Changing a minibinder against a bacterial phosphatase

The target is a phosphatase from Gammaproteobacteria.

Target sequence: MLKVLKNYYQISKMIHTSAQPTVDQFSIIKNSNIETIINLAKTDSPNAIENEAEIASENSMDYIHIPVDFEKPTATELDSFFNIMEQFSNKNVLIHCAYNWRVSCFIYLYRVVKMNISKDIAEKDMLNVWQPNETWQIFINNNIKKRDEK

Starting minibinder: MLFIAEFEEPAEAAEFVRYLQRRLREFVYVIVHPPYDEGGRRRARVEVYGFEPDPGRAREVRREFRRFVRRLYREWRRLRRARR

A model of the two together, with the target as the first chain:
């Protein structure tokens, strides 16, 4: 069951989020009908798995790696994430980074900006994972503000 | 900015992705597709995306990106063959 993943949080029927899975946990992920892994951690992030792409491929899953710097997230990385989420919208996806912190913020923005989910609903889910620090609050506000200013 | 490569097996694709990430750090994102069968052989497909440049230079930057990733792919293949 996916709930064994560190900092696991399910956003919707098909959208699952977590911290970095261990190598041994990929069998659980496969058996839970996950079809796509999206990794937002950098290669030097805590608990990073050097051969994660190989492990995912051996389990017949798509593997997407969009490295996001925890200290300096960018709108370009966010736009790439939006495109990936739309491309894989008909798949069961697991999105992870080191602690689910980057992911929770990127998913918040995807749900508000692209899926038109209310800020209140999306915020509750994000806050169940962590309270974003100042850097991430500024990033979130800037990317919401850009949408509103059209 | 897109470069596509196909490999004879998933382990080969993963090796290329690690090689690429060591050379380009975090200037790219990748999609590694699940293996598929073609003519009785398992194959793997990797897509490498460069983050998009300023609009005014997009065509030039995309061409340079593709050339660079292709050169890294060819270099990696030569190194892999030498290991045999």
């Amino acid at each position: 069951m996916l709930k064994v993943l560190k900092n696991y949080y399910q956003i919707s029927k098909m959208i699952h989020t977590s911290a970095q899975p261990t190598v041994d946990q990929f069998s659980i992920i496969k058996n839970s009908n996950i079809e796509t892994i999206i990794n937002l951690a950098k290669t030097d992030s805590p608990n990073a798995i050097e051969n994660e792409a190989e492990i995912a491929s051996e389990n017949s899953m798509d593997y997407i790696h969009i490295p996001v710097d925890f200290e300096k997230p960018t709108a370009t990385e966010l736009d790439s994430f939006f495109n990936i989420m739309e491309q894989f919208s008909n798949k069961n996806v697991l999105i992870h980074c080191a602690y689910n912190w980057r992911v929770s913020c990127f998913i918040y923005l995807y749900r508000v900006v692209k899926m038109n989910i209310s800020k209140d609903i999306a915020e509750k889910d994000m806050l169940n994972v962590w309270q974003p620090n100042e850097t991430w609050q500024i990033f979130i506000n800037n990317n919401i503000k850009k949408r509103d200013e059209k | 900015m897109l470069f596509i490569a196909e490999f004879e097996e998933p382990a080969e694709a993963a090796e290329f992705v690690r090689y690429l990430q060591r050379r380009l750090r975090e200037f790219v994102y990748v999609i590694v597709h699940p293996p598929y069968d073609e003519g009785g052989r398992r194959r793997a497909r990797v897509e490498v995306y460069g983050f998009e440049p300023d609009p005014g230079r997009a065509r030039e930057v995309r061409r340079e990106f593709r050339r660079f990733v292709r050169r890294l792919y060819r270099e990696w293949r030569r190194l892999r063959r030498a290991r045999r």

Every structure and every effect on binding described here is predicted by computer rather than measured.

We begin with I31T. The binder's I31 sits on its second strand and rests against the target's I64 and I84. The change scores far below the starting design, so we set it aside. With threonine there, no reliable binding pose emerges. Threonine is branched like isoleucine, but it brings a hydroxyl group, which this hydrophobic patch probably cannot satisfy.

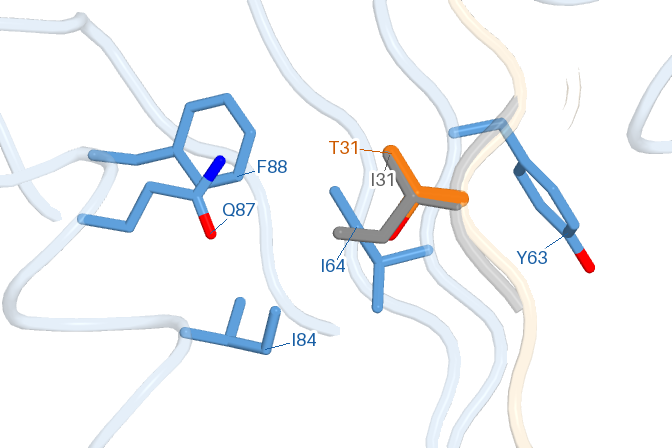
I31T, with the old side chain in gray, the new one in orange, and target residues including I64, I84 and F88 in blue. Only one of the repeated predictions is pictured each time, with dashes for its possible hydrogen bonds; the discussion ignores those that don't recur across predictions.

Next comes R25A, at a binder loop residue that has no consistent contact with the target. It scores above the start and becomes our working design. The alanine only brushes the target's P67, so the contacts do not explain the gain.

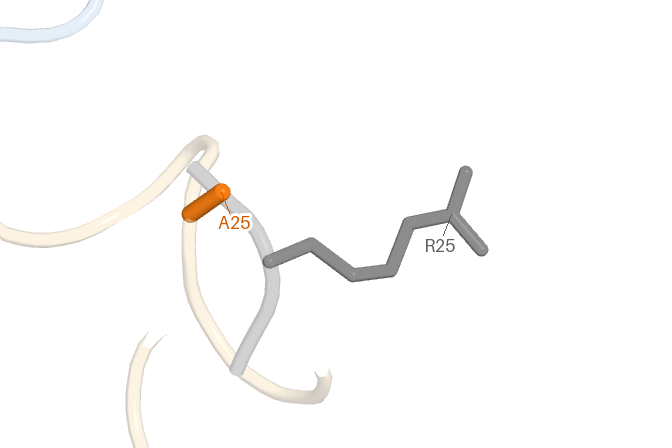
R25A, with no target residue near enough to be drawn.

Now we try I31M. In the working design, this isoleucine lies against the target's I64, I84 and F88. The result falls far below that design. Methionine still reaches I64 and F88 but not I84, and the binder's V30 and F51 lose their packing on the target's H65 and I66. It seems that being hydrophobic is not enough: a long, unbranched chain may unsettle the packing around the strand.

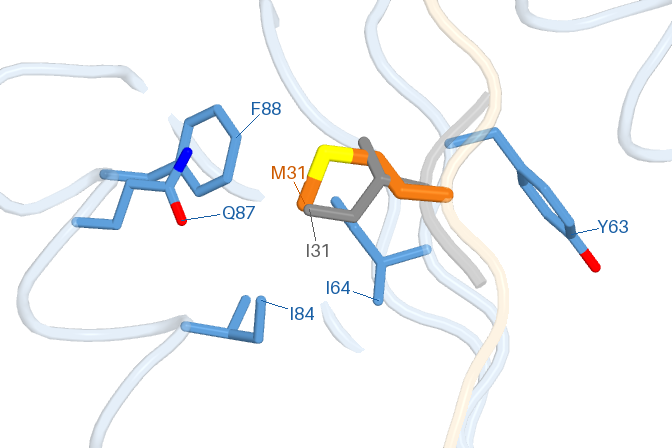
I31M beside the target's I64, I84 and F88.

The next step is P34R, in the loop after that strand, where proline leans on the target's S60, M61 and D62. It scores above the working design, and we carry it forward. Arginine forms a salt bridge with the target's D62 and hydrogen bonds to the backbone of E35, although it also approaches the like charge of K91. Its own backbone now bonds to D62, something proline cannot do as a donor because it has no amide hydrogen. The binder's H33 gives up its bond to D62, while its R42 picks up bonds to the target's S57 and S60. The gain plausibly comes from a better fit of the whole loop.

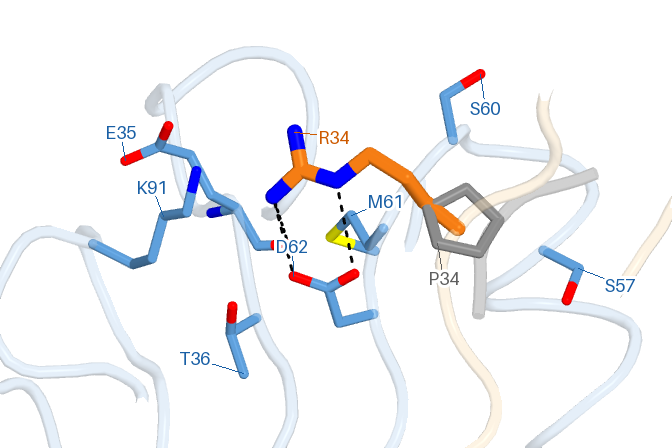
P34R among the target's E35, S60, M61, D62 and K91.

That brings us to R42Q, on the binder's fourth strand. The arginine hydrogen bonds to the target's S60 and to the backbone of S57. This variant scores level with the working design, which stays as it is. Glutamine makes no lasting contact, so those bonds appear to be dispensable.

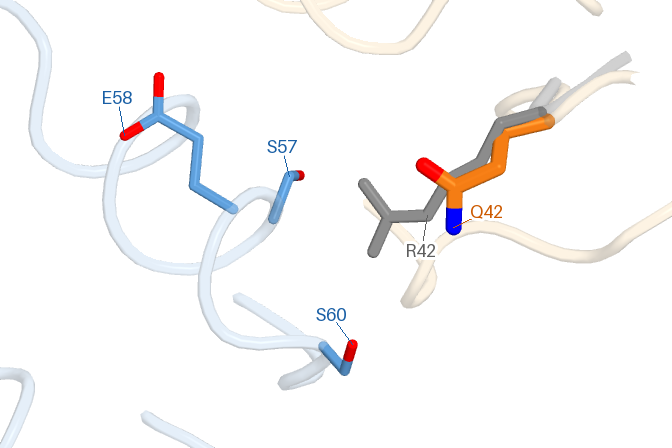
R42Q near the target's S57, E58 and S60.

With I31V, we return to the isoleucine that touches the target's I64, I84 and F88. The score is about the same, and we keep isoleucine. Valine packs only on I64, so reaching I84 seems not to be essential after all. Set beside threonine and methionine, this suggests that the position needs a side chain both nonpolar and branched close to the backbone, a shape well suited to a strand.

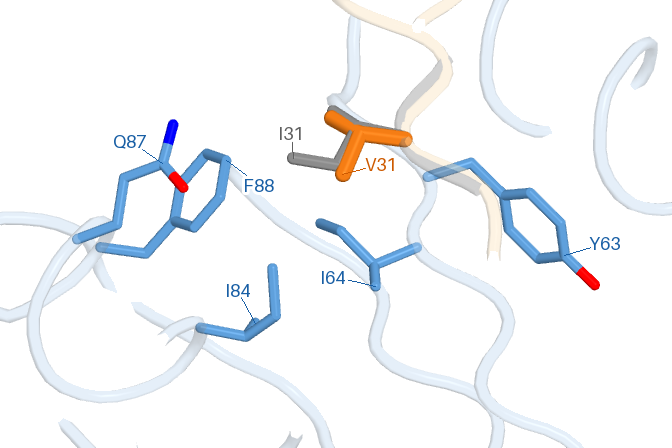
I31V facing the target's I64, I84 and F88.

Next door is V30N. The binder's valine packs on the target's H65, and the two are joined backbone to backbone by a hydrogen bond. The variant comes out roughly even, and we do not take it up. The pose shifts, however. Asparagine lies on the target's I66 and bonds to S80, the binder's Y29 leaves both those residues, and the binder's first helix gains contact with the target's A53. The new contacts may simply offset the lost ones.

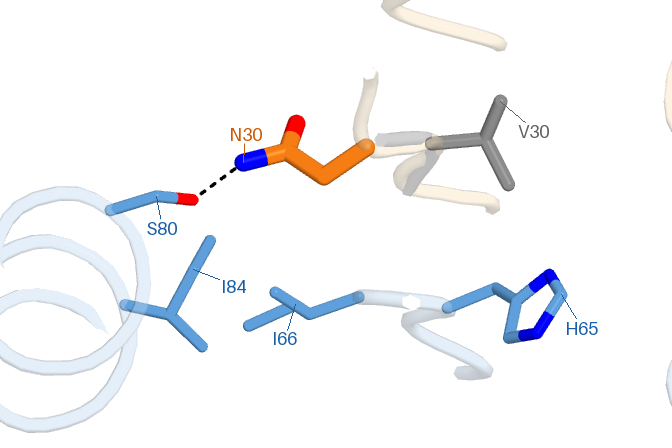
V30N with the target's H65, I66, S80 and I84.

Now take R34G, which removes the binder side chain that pairs with the target's D62, packs on M61 and bonds to the backbone of E35. It scores below the working design. Glycine retains only the backbone bond to D62. The likely cost is the lost side-chain packing, perhaps together with a floppier loop.

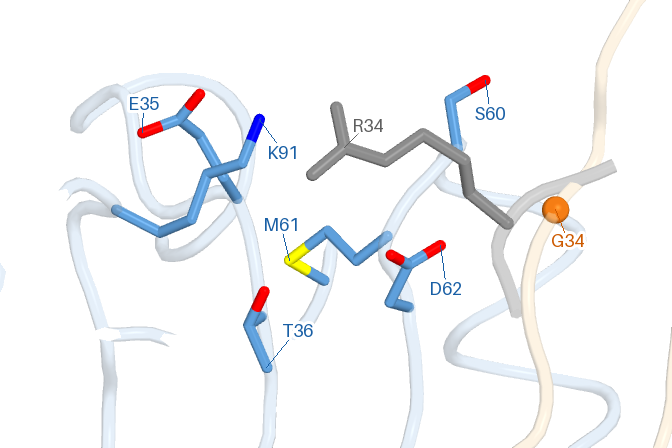
R34G near the target's E35, M61 and D62.

We move to Y29R, on the binder's second strand, where the tyrosine covers the target's I66, S80 and I84. This also lands below the working design. Arginine still touches I66 and adds a hydrogen bond to S80, but loses I84. A flexible, charged chain is probably a poorer cover for this largely hydrophobic surface than an aromatic ring.

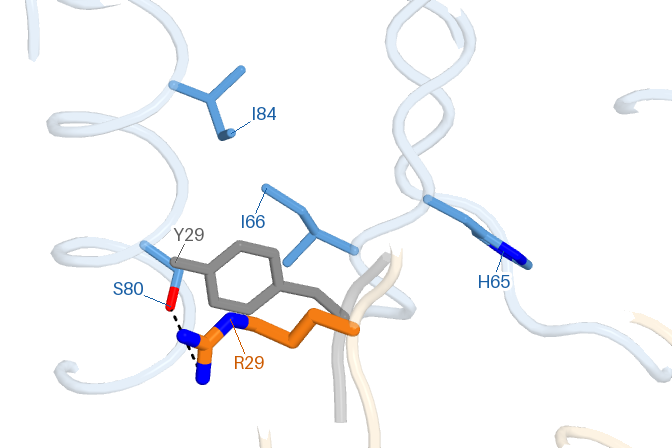
Y29R against the target's I66, S80 and I84.

On the binder's first helix we try A14R, at an alanine that nestles against the target's E54. The score drops far below the working design. Arginine does form a salt bridge with E54, but the binder's R18 and Q21 lose their packing on the target's E50 and T43. The larger side chain probably keeps the helix from seating properly, and a favorable charge pair does not make up for that.

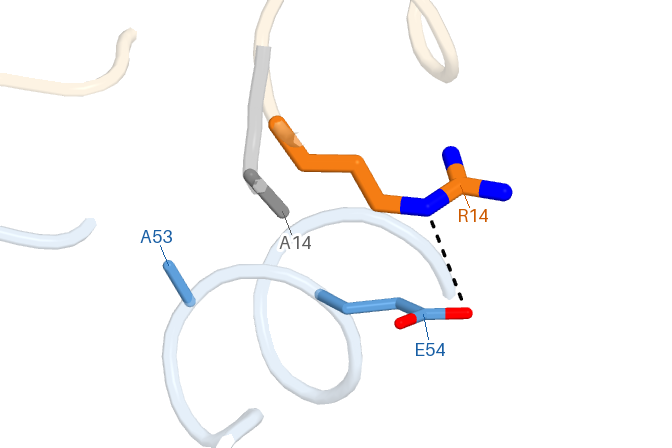
A14R next to the target's A53 and E54.

Back in the binder's loop, R34Q replaces the arginine that contacts the target's E35, M61 and D62. It scores on a par with the working design, and arginine stays. Glutamine keeps the backbone bond to D62, packs on S60 and D62, and bonds to the backbone of S60. So the salt bridge is apparently optional when other contacts take its place.

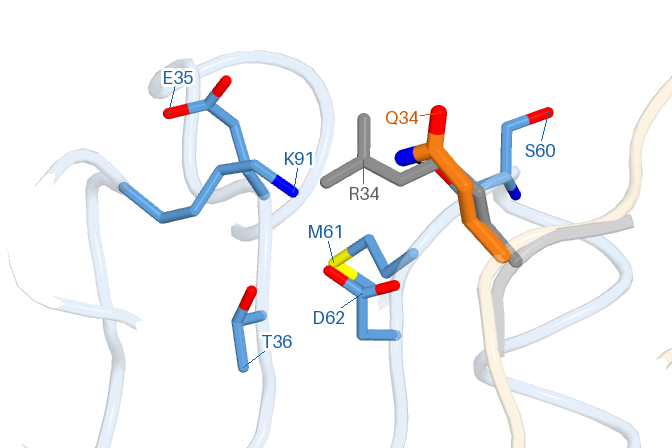
R34Q with the target's E35, S60, M61 and D62.

R34Y puts an aromatic ring in place of that same arginine, the partner of the target's D62. Again the score hardly moves, and nothing is carried forward. Tyrosine merely packs on D62, and the pose shifts: the binder's first helix gains contacts with the target's A53 and S57, while its Y29 slips off I66 and S80. This looks like compensation elsewhere, so it tells us little about how well tyrosine suits the original pose.

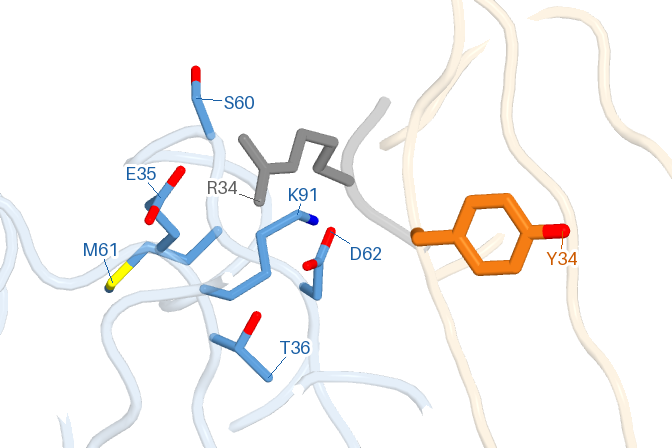
R34Y beside the target's S60, M61 and D62.

Then comes Q21A, on the binder's first helix. The glutamine rests on the target's T43 and hydrogen bonds to H65. The change scores below the working design. Alanine keeps neither contact, which suggests that the helix benefits from a polar side chain long enough to reach H65.

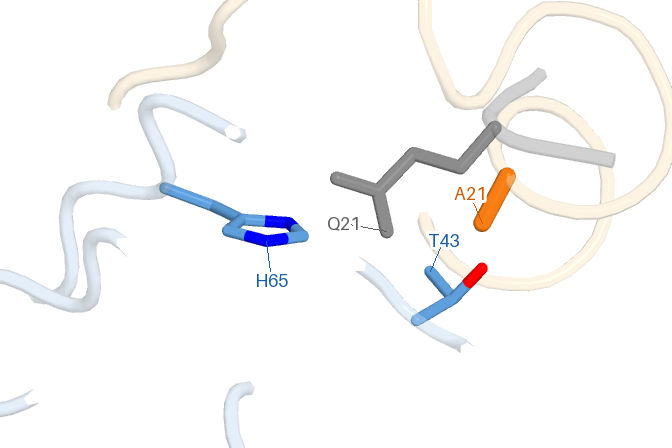
Q21A near the target's T43 and H65.

The following step combines A14M and P35G. The binder's A14 touches the target's E54, and its loop residue P35 touches S57. Together they score far below the working design. Methionine packs on A53 and E54, glycine makes no steady contact, and the pose moves. The binder's R18 leaves the target's E50, and its Q21 leaves T43 and H65. Crowding at position 14 would agree with what we saw for arginine, but losing the rigid proline could also matter, and we cannot separate the two.

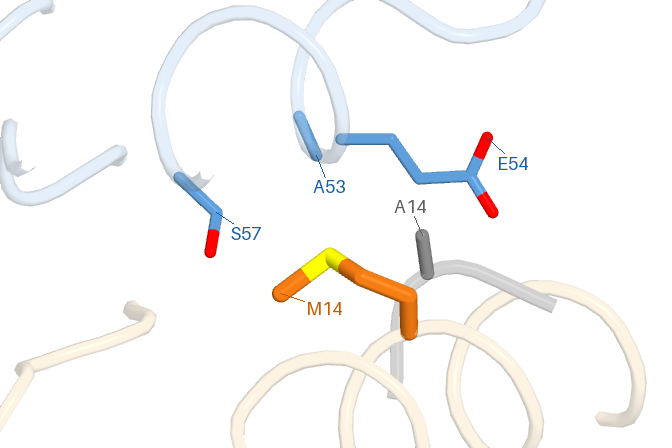
A14M with the target's A53, E54 and S57.

We now pair Y19F with Q21E, both on the binder's first helix. Y19 has no regular contact with the target, while Q21 touches the target's T43 and bonds to H65. The pair scores above the working design, and both changes are kept. Phenylalanine also stays off the target. Glutamate gives up T43 but both bonds to H65 and packs against it. A carboxylate is a good partner for histidine, yet phenylalanine might be helping the binder's own fold, so neither change can claim the gain alone.

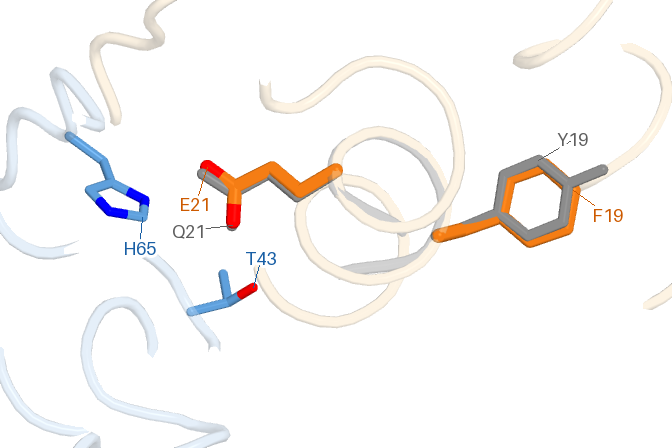
Q21E and Y19F, with the target's T43 and H65.

Y73K changes a residue on the binder's second helix that makes no stable contact with the target. Its score comes in below the working design. Lysine does not engage the target either, and the small rearrangements elsewhere offer no clear explanation. The tyrosine may help hold the binder together.

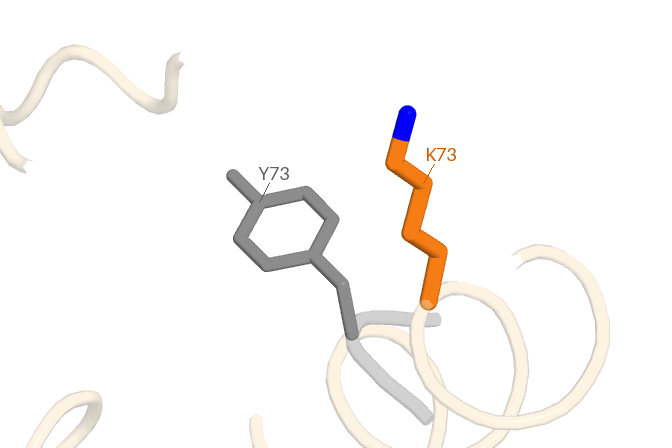
Y73K, with no target residue close enough to appear.

Next is V28T, on the binder's second strand, where valine just grazes the target's P67. It too scores below the working design. Threonine skims the target's H65, I66, P67, T76 and S80 without a firm contact, and the binder's V30 and F51 lose their packing on H65 and I66. A hydroxyl here may disturb the hydrophobic packing nearby.

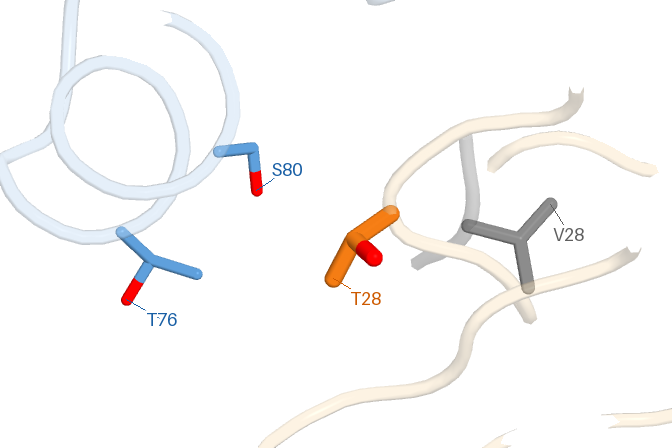
V28T near the target's T76 and S80.

With E75L we alter another residue on the binder's second helix that has no steady target contact. The score is essentially unchanged, and glutamate stays. Leucine makes no contact either, consistent with a position outside the interface.

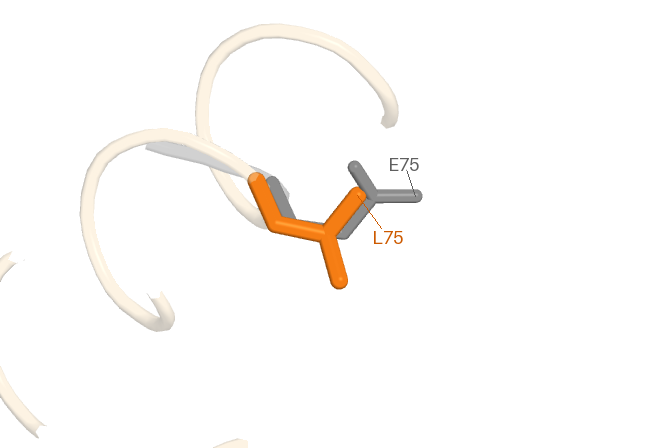
E75L, with no target residue within drawing range.

We turn to R34H, replacing the binder arginine that meets the target's E35, M61 and D62. It scores far below the working design. Histidine makes plenty of contacts, packing on S57, S60 and M61 and bonding to D62 and the backbone of S60. Meanwhile the binder's P35 comes off S57, and its R42 loses its hydrogen bonds. The ring may displace the loop, but since R42's bonds seemed dispensable and tyrosine was tolerated here, the contacts do not fully explain so large a drop.

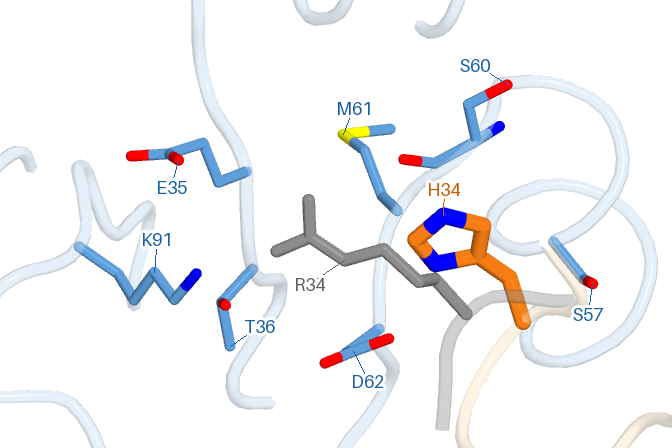
R34H among the target's S57, S60, M61 and D62.

The best design overall therefore carries Y19F, Q21E, R25A and P34R. It scores far above the start, and its interface is predicted with confidence.

Final sequence: MLFIAEFEEPAEAAEFVRFLERRLAEFVYVIVHRPYDEGGRRRARVEVYGFEPDPGRAREVRREFRRFVRRLYREWRRLRRARR

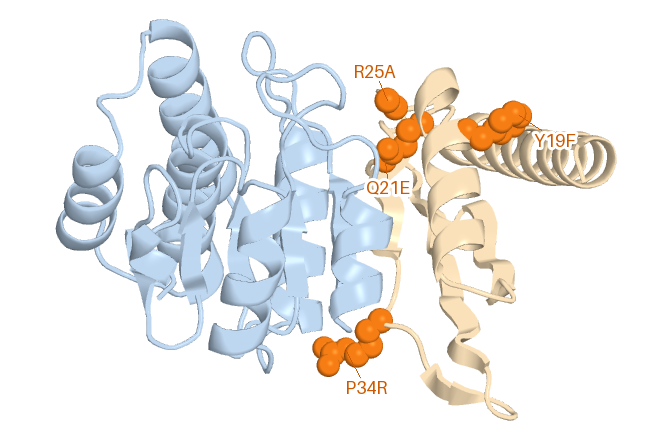
The final complex, with the target in pale blue, the binder in pale orange and the side chains that differ from the start as orange spheres.

So what does this target want? The predictions favor a binder strand laid along its own, with the binder's V30 and V32 bonding backbone to backbone with the target's H65 and Y63. Beside that pairing, they favor hydrophobic cover for the target's I64, I66 and I84: isoleucine or valine at binder position 31, tyrosine over arginine at 29, and valine over threonine at 28. The binder's F51 adds to that cover, though it was never varied.

On the binder's first helix, the predictions favor a small residue at 14, against the target's E54, and glutamine or glutamate at 21, reaching H65. The top design has that glutamate together with phenylalanine at 19, and alanine in the loop at 25. At 34, arginine facing the target's D62 does well, and glutamine and tyrosine do about as well.

The predictions argue against threonine or methionine at binder position 31, bulk at 14, alanine at 21, proline, glycine or histidine at 34, and lysine at 73. A new salt bridge or hydrogen bond is no guarantee of stronger predicted binding, especially when it comes at the expense of the packing around it.